# Changing a nanobody against a MarR-family regulator

The target is a MarR-family DNA-binding transcriptional regulator from Pseudomonadota.

Target sequence: MDKQDYQRLAHFRQRLRRFMRNSELLCKANGITALQYQMLLQLRGACERDWATVGELAEHLQSKHHSVVALVDRCEAAGMVERKPSREDRRQVEIHLLPYGLELVARIAELHKEEVKMLRQEFSLPGWEPLD

Starting nanobody, numbered sequentially rather than by an antibody scheme: EVQLVESGGGVVQPGGSLRLSCAASGFTISKYTFYWYRQAAGIERELIAAIPVRDPDVYVDSVKGRFTISRDNSENTMYLQMNSLRAEDTGLYYCATFGRPGKPKGRTYWGQGTLVTVSS

This is the structural model for those sequences.
């Protein structure tokens, strides 16, 4: 790696950190934590459904199972999600988005849209763009 | 039709003050969370303040204690009072909200922005 490669890496990490801080503040403005929003987003983005098991959420969030259980408890108490027994595996619980959770995901995601468009340039890097 | 129009930007010396306005039309502001964003040249716009419907106001650390967001429901207008301005506060300032006034789907509404320049 040369000096320009390090500059590109540093710039990418700086922009990513700004994005994450902006997301954190936006979530706070809507009465939830960034981790709560990330869980709701994973539920909304689940392929062909709006639910996931606790195990799937733990994998997607890179979190321990018991930490996800606690996160689900807080989101359920806030009316964002509900638990349902899994029809496929009776030992598993499905976490489903409720209308309030759907509204929060839609709101926060739409407010991020312009920021995500600008960040997309930073992620398209076969051959890395100069930082000039 | 739903519109947000910012005003009050201008040139000011460091340490000075400005008051930005965001006039809303086509809906009642009291039911919505409002946001102020700023965008410096060459970087992503950042959320700097928000006024939720029921929760405390939110500020990014760099403006906390210097900026105050508020709303006047009788004039259907949001404000950003900016005190102790610094060169790093230079940028284009946008107000925004998300909602469903007269539409079946929620959408984001942005103003066109008002320019604030802090220079000696």
């Amino acid at each position: 790696m040369d000096k320009q490669d390090y500059q590109r890496l540093a710039h990418f990490r700086q922009r990513l950190r700004r994005f994450m801080r902006n997301s954190e503040l936006l979530c706070k403005a809507n009465g939830i934590t960034a981790l709560q929003y990330q869980m709701l987003l994973q539920l909304r983005g689940a392929c062909e459904r709006d639910w996931a098991t606790v195990g799937e959420l733990a994998e997607h969030l890179q979190s321990k199972h018991h930490s996800v259980v606690a996160l689900v408890d807080r989101c359920e108490a806030a009316g964002m999600v509900e638990r349902k027994p899994s029809r496929e595996d009776r030992r598993q619980v499905e976490i489903h988005l409720l209308p309030y959770g759907l509204e929060l995901v839609a709101r926060i995601a739409e407010l991020h849209k312009e920021e995500v468009k600008m960040l997309r340039q930073e992620f398209s890097l076969p051959g890395w763009e100069p930082l000039d | 039709e739903v519109q947000l129009v910012e005003s009050g930007g201008g040139v000011v010396q460091p340490g000075g003050s400005l008051r930005l306005s965001c006039a809303a039309s086509g809906f009642t502001i009291s039911k919505y969370t409002f946001y102020w964003y700023r965008q410096a040249a060459g970087i992503e716009r950042e959320l700097i303040a928000a006024i939720p419907v029921r929760d405390p106001d939110v500020y990014v650390d760099s403006v906390k204690g210097r900026f105050t967001i508020s709303r006047d429901n009788s004039e259907n207008t949001m404000y950003l009072q900016m005190n102790s301005l610094r060169a790093e506060d230079t940028g284009l300032y946008y107000c925004a909200t998300f909602g469903r006034p007269g539409k079946p789907k929620g959408r984001t509404y942005w103003g066109q922005g008002t320019l604030v320049t802090v220079s000696s």

All structures and all gains or losses in binding described here come from computation, not experiment.

## V58→A and Y59→R

What happens when CDR2 takes V58→A and Y59→R together? The variant underperforms in silico, so the starting nanobody remains the template, the best design so far. Binder V58 lies against target L25, K28 and A29, whereas alanine reaches only A29. Position 59 trades a glancing contact with target L25 for one with K28. New contacts from binder V60 to target K28 and binder R100 to target E103 evidently do not compensate, though neither change can be blamed alone.

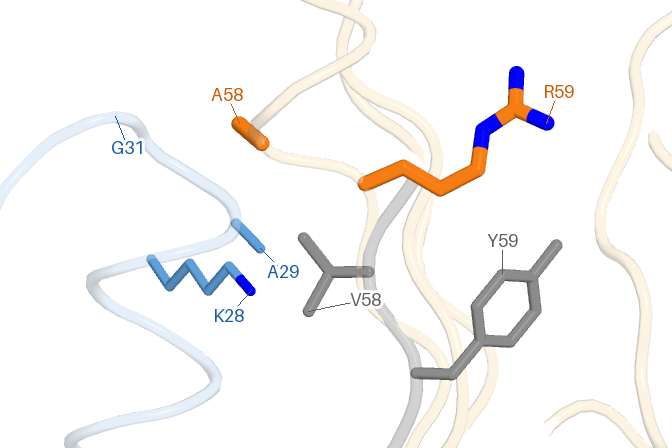
V58→A and Y59→R near target K28, A29 and G31, with the old binder laid onto the new pose, old side chains gray, new ones orange and target residues blue. In every panel, a dashed line is a polar contact in that particular model; the text follows the consensus of the predictions, so the two can differ.

## Y59→I

How does Y59→I fare alone? It is inferior by the score. The tyrosine only grazes target L25, and the variant cannot be placed reliably, so contacts offer no explanation.

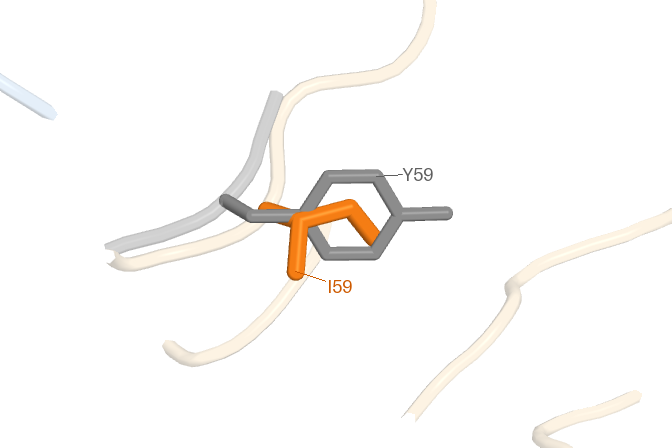
Y59→I, with no target residue near enough to draw.

## F98→Y

Does adding a hydroxyl in CDR3, through F98→Y, matter? The calculation favors this variant, and it becomes the template. Both rings rest on target A106, R107, E110 and L111, while binder R100 gains a salt bridge to target E103. Tyrosine may suit this partly charged helical surface because it gives the ring a polar edge.

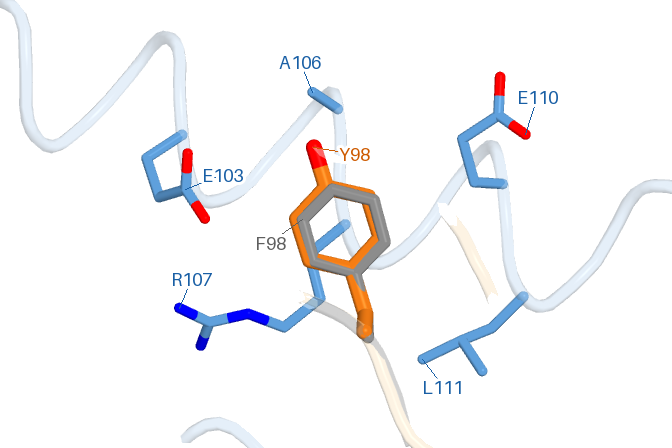
F98→Y beside target E103, A106, R107, E110 and L111.

## Y98→R

What does Y98→R do at the same position? It underperforms the template by a wide margin in silico. No dependable pose emerges to compare with the tyrosine's contacts. Losing the ring and placing a positive charge near target R107 are possible causes.

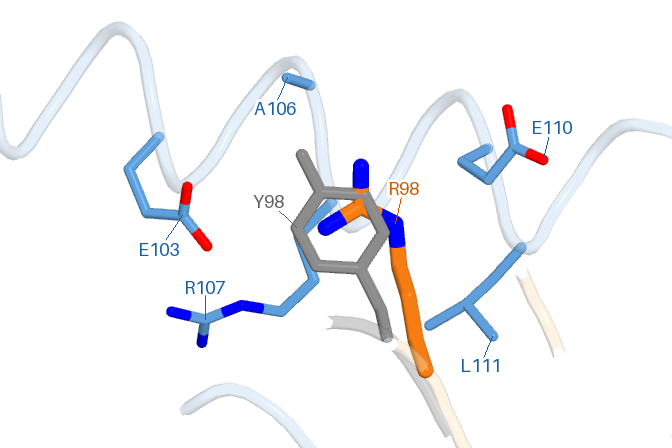
Y98→R with target E103, A106, R107, E110 and L111.

## Y59→M and T108→K

What comes of pairing Y59→M in CDR2 with T108→K in CDR3? The pair is disfavored by the calculation. Binder T108 only brushes target E110 and L111, while lysine lies against L111 and hydrogen-bonds to its backbone. However, methionine loses the tyrosine's light touch on target L25, and binder E44 loses contact with target E115. A new hydrogen bond does not guarantee a net gain.

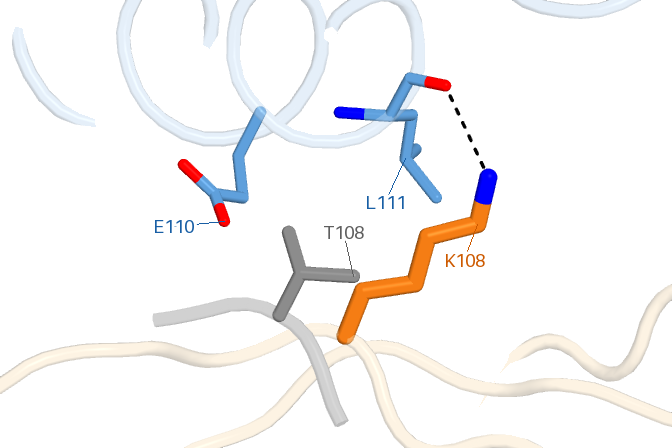
T108→K next to target E110 and L111.

## Y98→I and T108→I

How do two CDR3 isoleucines, Y98→I and T108→I, compare with the template? By the score, the variant is inferior. Binder I108 sits more firmly on target E110 and L111, but I98 no longer reaches target A106. The pose shifts: framework E44 loses its salt bridges to target R15 and R18 and its contact with E115, meeting K117 instead, while binder D61 pairs with target R21. The cost may therefore arise partly away from the changed residues.

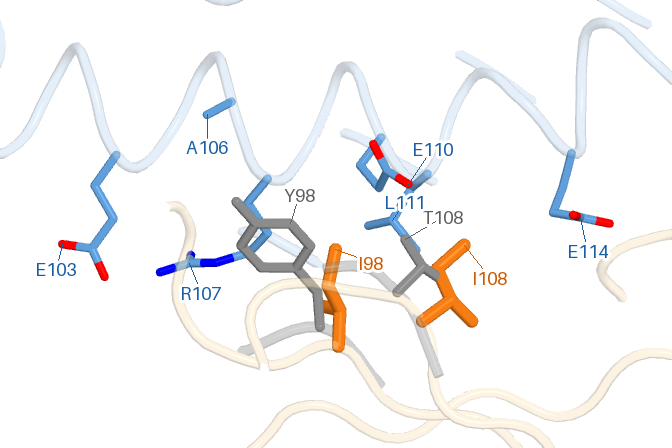
Y98→I and T108→I among target E103, A106, R107, E110, L111 and E114.

## Y59→V

What is the effect of a smaller side chain, Y59→V? This variant underperforms in silico. The faint contact with target L25 disappears, which hardly explains the result. Since every replacement so far fares poorly, alone or paired, the tyrosine may help support the nanobody's own structure.

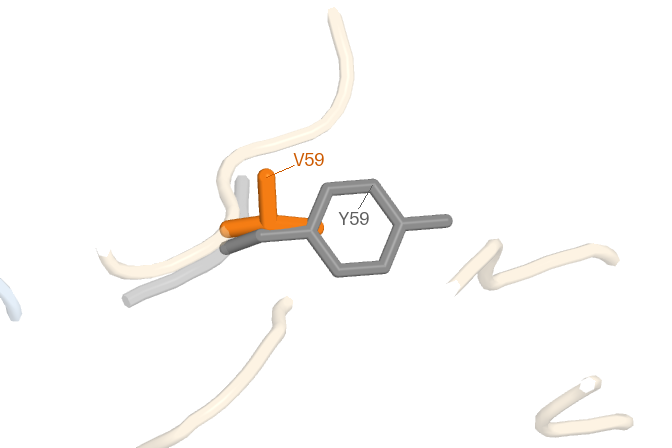
Y59→V, with no target residue within drawing range.

## P56→N and T108→A

What follows from P56→N in CDR2 plus T108→A in CDR3? The variant outperforms the template in silico and replaces it, carrying both changes forward alongside Y98. Neither proline nor asparagine at 56 keeps a lasting target contact. Alanine settles against target E110, which threonine only skims. A closer fit at 108 or a more flexible CDR2 could be responsible, and this variant cannot separate them.

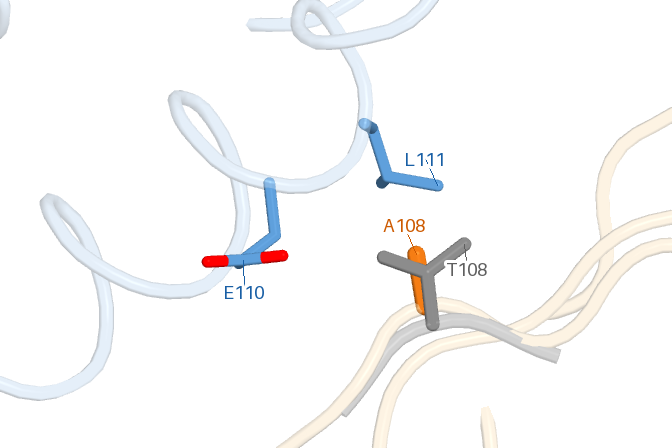
T108→A beside target E110 and L111.

## Y98→F

How does the new template respond to Y98→F? The calculation disfavors the reversal. Phenylalanine keeps the contacts with target A106, R107 and E110 and even adds L111, so lost packing is not the explanation. Binder R100 also keeps its salt bridge, suggesting that tyrosine's advantage lies in the hydroxyl itself.

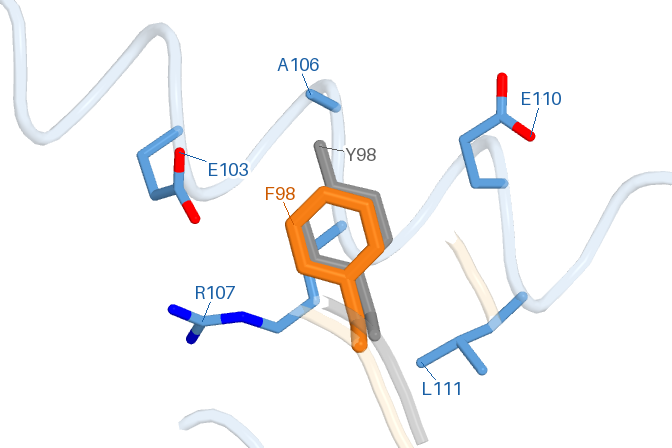
Y98→F near target E103, A106, R107, E110 and L111.

## Y98→D

And if Y98→D puts a negative charge here? The result is inferior by the score. Aspartate forms a salt bridge with target R107 but gives up A106 and E110, while binder A108 picks up target L111. The charge pair appears to be worth less than the ring's broad coverage.

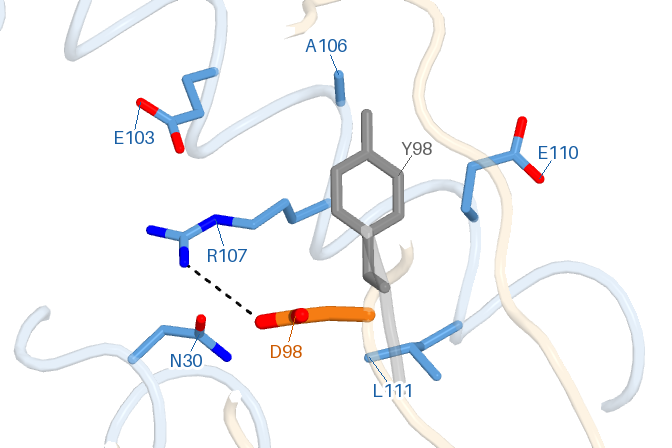
Y98→D with target N30, E103, A106, R107, E110 and L111.

## V58→D

What does an aspartate do in CDR2, as V58→D? It is strongly disfavored by the calculation. It forms a salt bridge with target K28 and still touches L25, but loses A29. Binder V60 also leaves target L25, and binder E44 loses its salt bridge and backbone hydrogen bond to target R18. This largely nonpolar patch probably repays little of the cost of stripping water from a carboxylate.

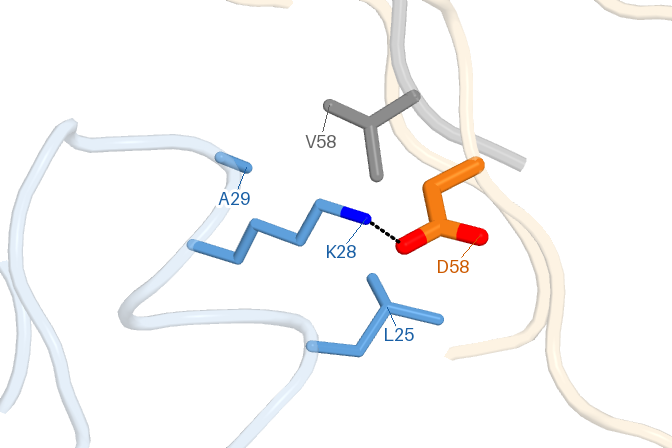
V58→D beside target L25, K28 and A29.

## P52→I

How does P52→I, also in CDR2, turn out? It is far inferior to the template by the score. Isoleucine rests against target A29, which proline scarcely reaches, so the contacts do not account for the drop. Proline's restricted backbone may be important for the loop's shape.

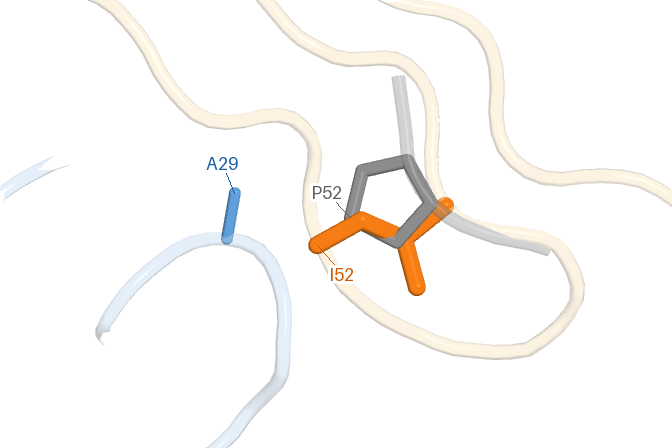
P52→I next to target A29.

## R100→K

Does exchanging positive residues in CDR3, with R100→K, make a difference? The two are about level in silico, and the template keeps arginine. Either side chain forms the salt bridge to target E103, suggesting that the exact shape of the charged group matters little.

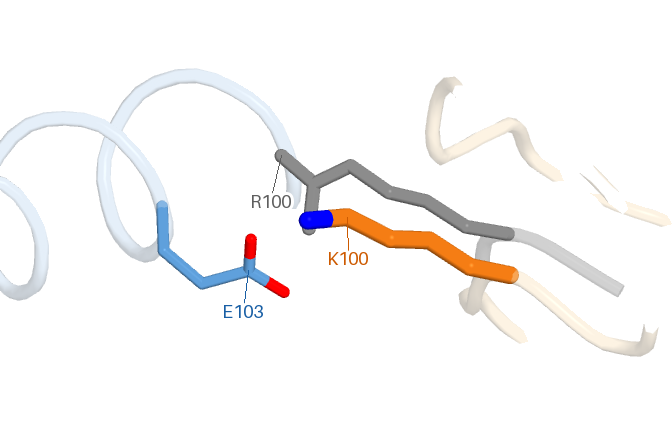
R100→K with target E103.

## T33→L and P52→Q

What if T33→L in CDR1 accompanies P52→Q? The combination underperforms in silico. Both original residues just skim target A29. Leucine now meets target R107, glutamine hydrogen-bonds to the backbone of target A29, and binder A108 gains target L111. These additions leave the outcome unexplained, although losing the proline may again contribute.

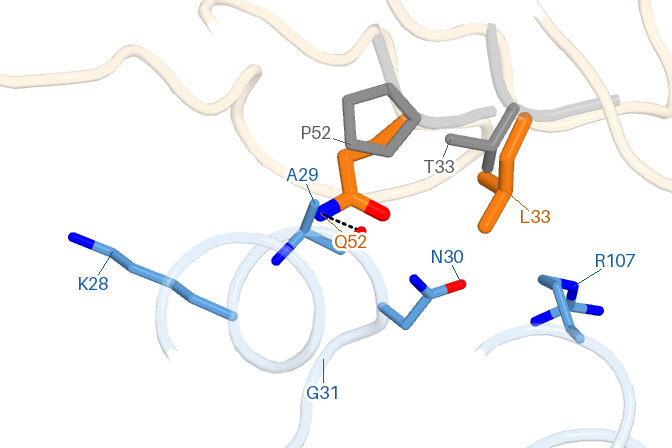
T33→L and P52→Q near target K28, A29, N30, G31 and R107.

## T33→L and G102→P

How does T33→L fare with G102→P in CDR3 instead? The calculation disfavors this pair too. Leucine lies against target N30 here, and binder A108 again reaches target L111. Position 102 has no stable target contact before or after. Leucine's bulk or proline's stiffness could be the cost, but neither is tested alone.

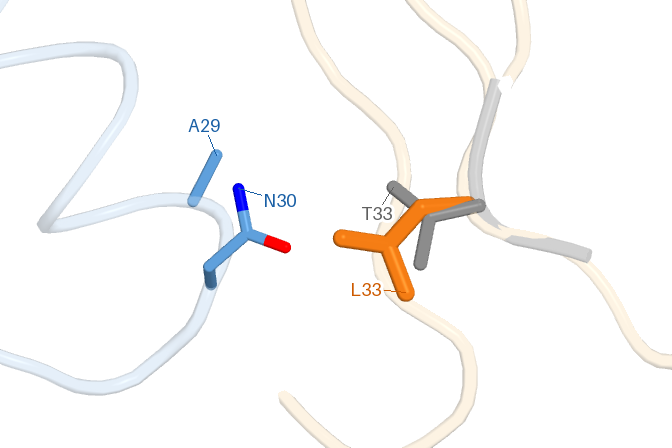
T33→L beside target A29 and N30.

## G99→M and A108→V

What results from enlarging two CDR3 residues through G99→M and A108→V? The variant is inferior by the score. Position 99 holds no persistent target contact either way, while valine extends alanine's contact with target E110 to L111. The contacts show no clear penalty, though either larger residue might disturb the loop.

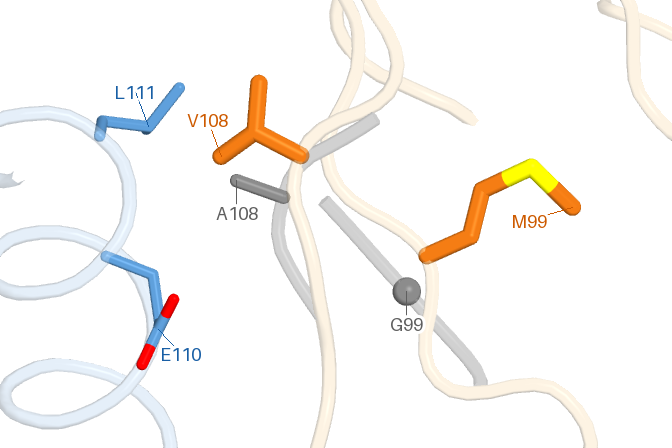
A108→V and G99→M with target E110 and L111.

## R100→K and A108→V

What about combining R100→K with A108→V? This variant underperforms the template in silico. Lysine retains the salt bridge to target E103, and valine again covers target E110 and L111. Because R100→K alone is about neutral, valine is the likelier cause, despite its wider contact.

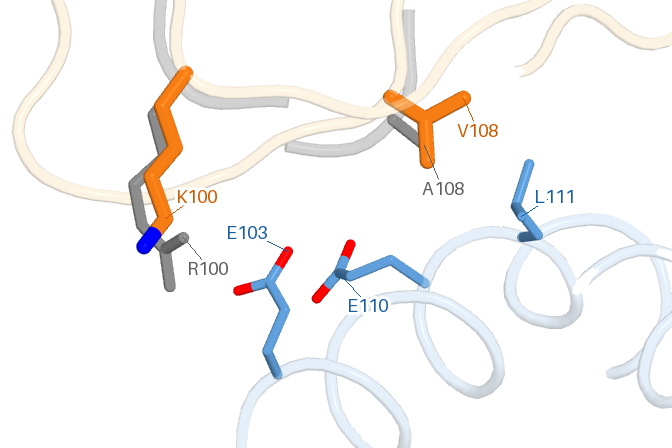
A108→V and R100→K near target E103, E110 and L111.

## The resulting design

The best design carries P56→N, F98→Y and T108→A. It is far superior to the starting nanobody by the score, and its interface is predicted with moderate confidence.

Final sequence: EVQLVESGGGVVQPGGSLRLSCAASGFTISKYTFYWYRQAAGIERELIAAIPVRDNDVYVDSVKGRFTISRDNSENTMYLQMNSLRAEDTGLYYCATYGRPGKPKGRAYWGQGTLVTVSS

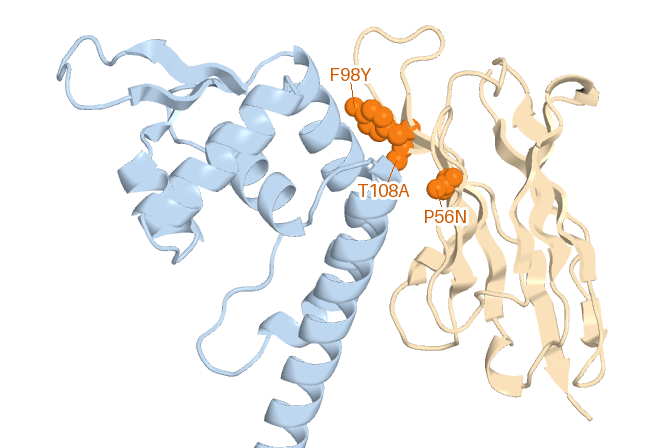
The whole final complex, with the target pale blue, the binder pale orange and side chains that differ from the start as orange spheres.

## What this target wants from a binder

The predictions favor nonpolar side chains against the target's helical patch at L25, L26 and A29, supplied by binder Y35, L47, V58 and V60. Y35 also hydrogen-bonds to target N30. Charge pairs add to this: binder E44 with target R15 and R18, binder E46 with target R18, and arginine or lysine at binder 100 with target E103. Binder R45 rests on target E114. Of these binder positions, only 58 and 100 are varied, so the others' roles come from the modelled structure alone.

Against target A106, R107 and E110, the predictions favor tyrosine at binder 98 over phenylalanine, aspartate and especially arginine. They also lean toward a small alanine at 108, although its gain arrives together with N56.

In CDR2, the calculation favors keeping P52 and Y59, despite their minimal contact, and avoiding aspartate at 58. An added salt bridge or hydrogen bond is a poor guide to predicted binding here, particularly when it displaces existing packing or a residue that may shape a loop.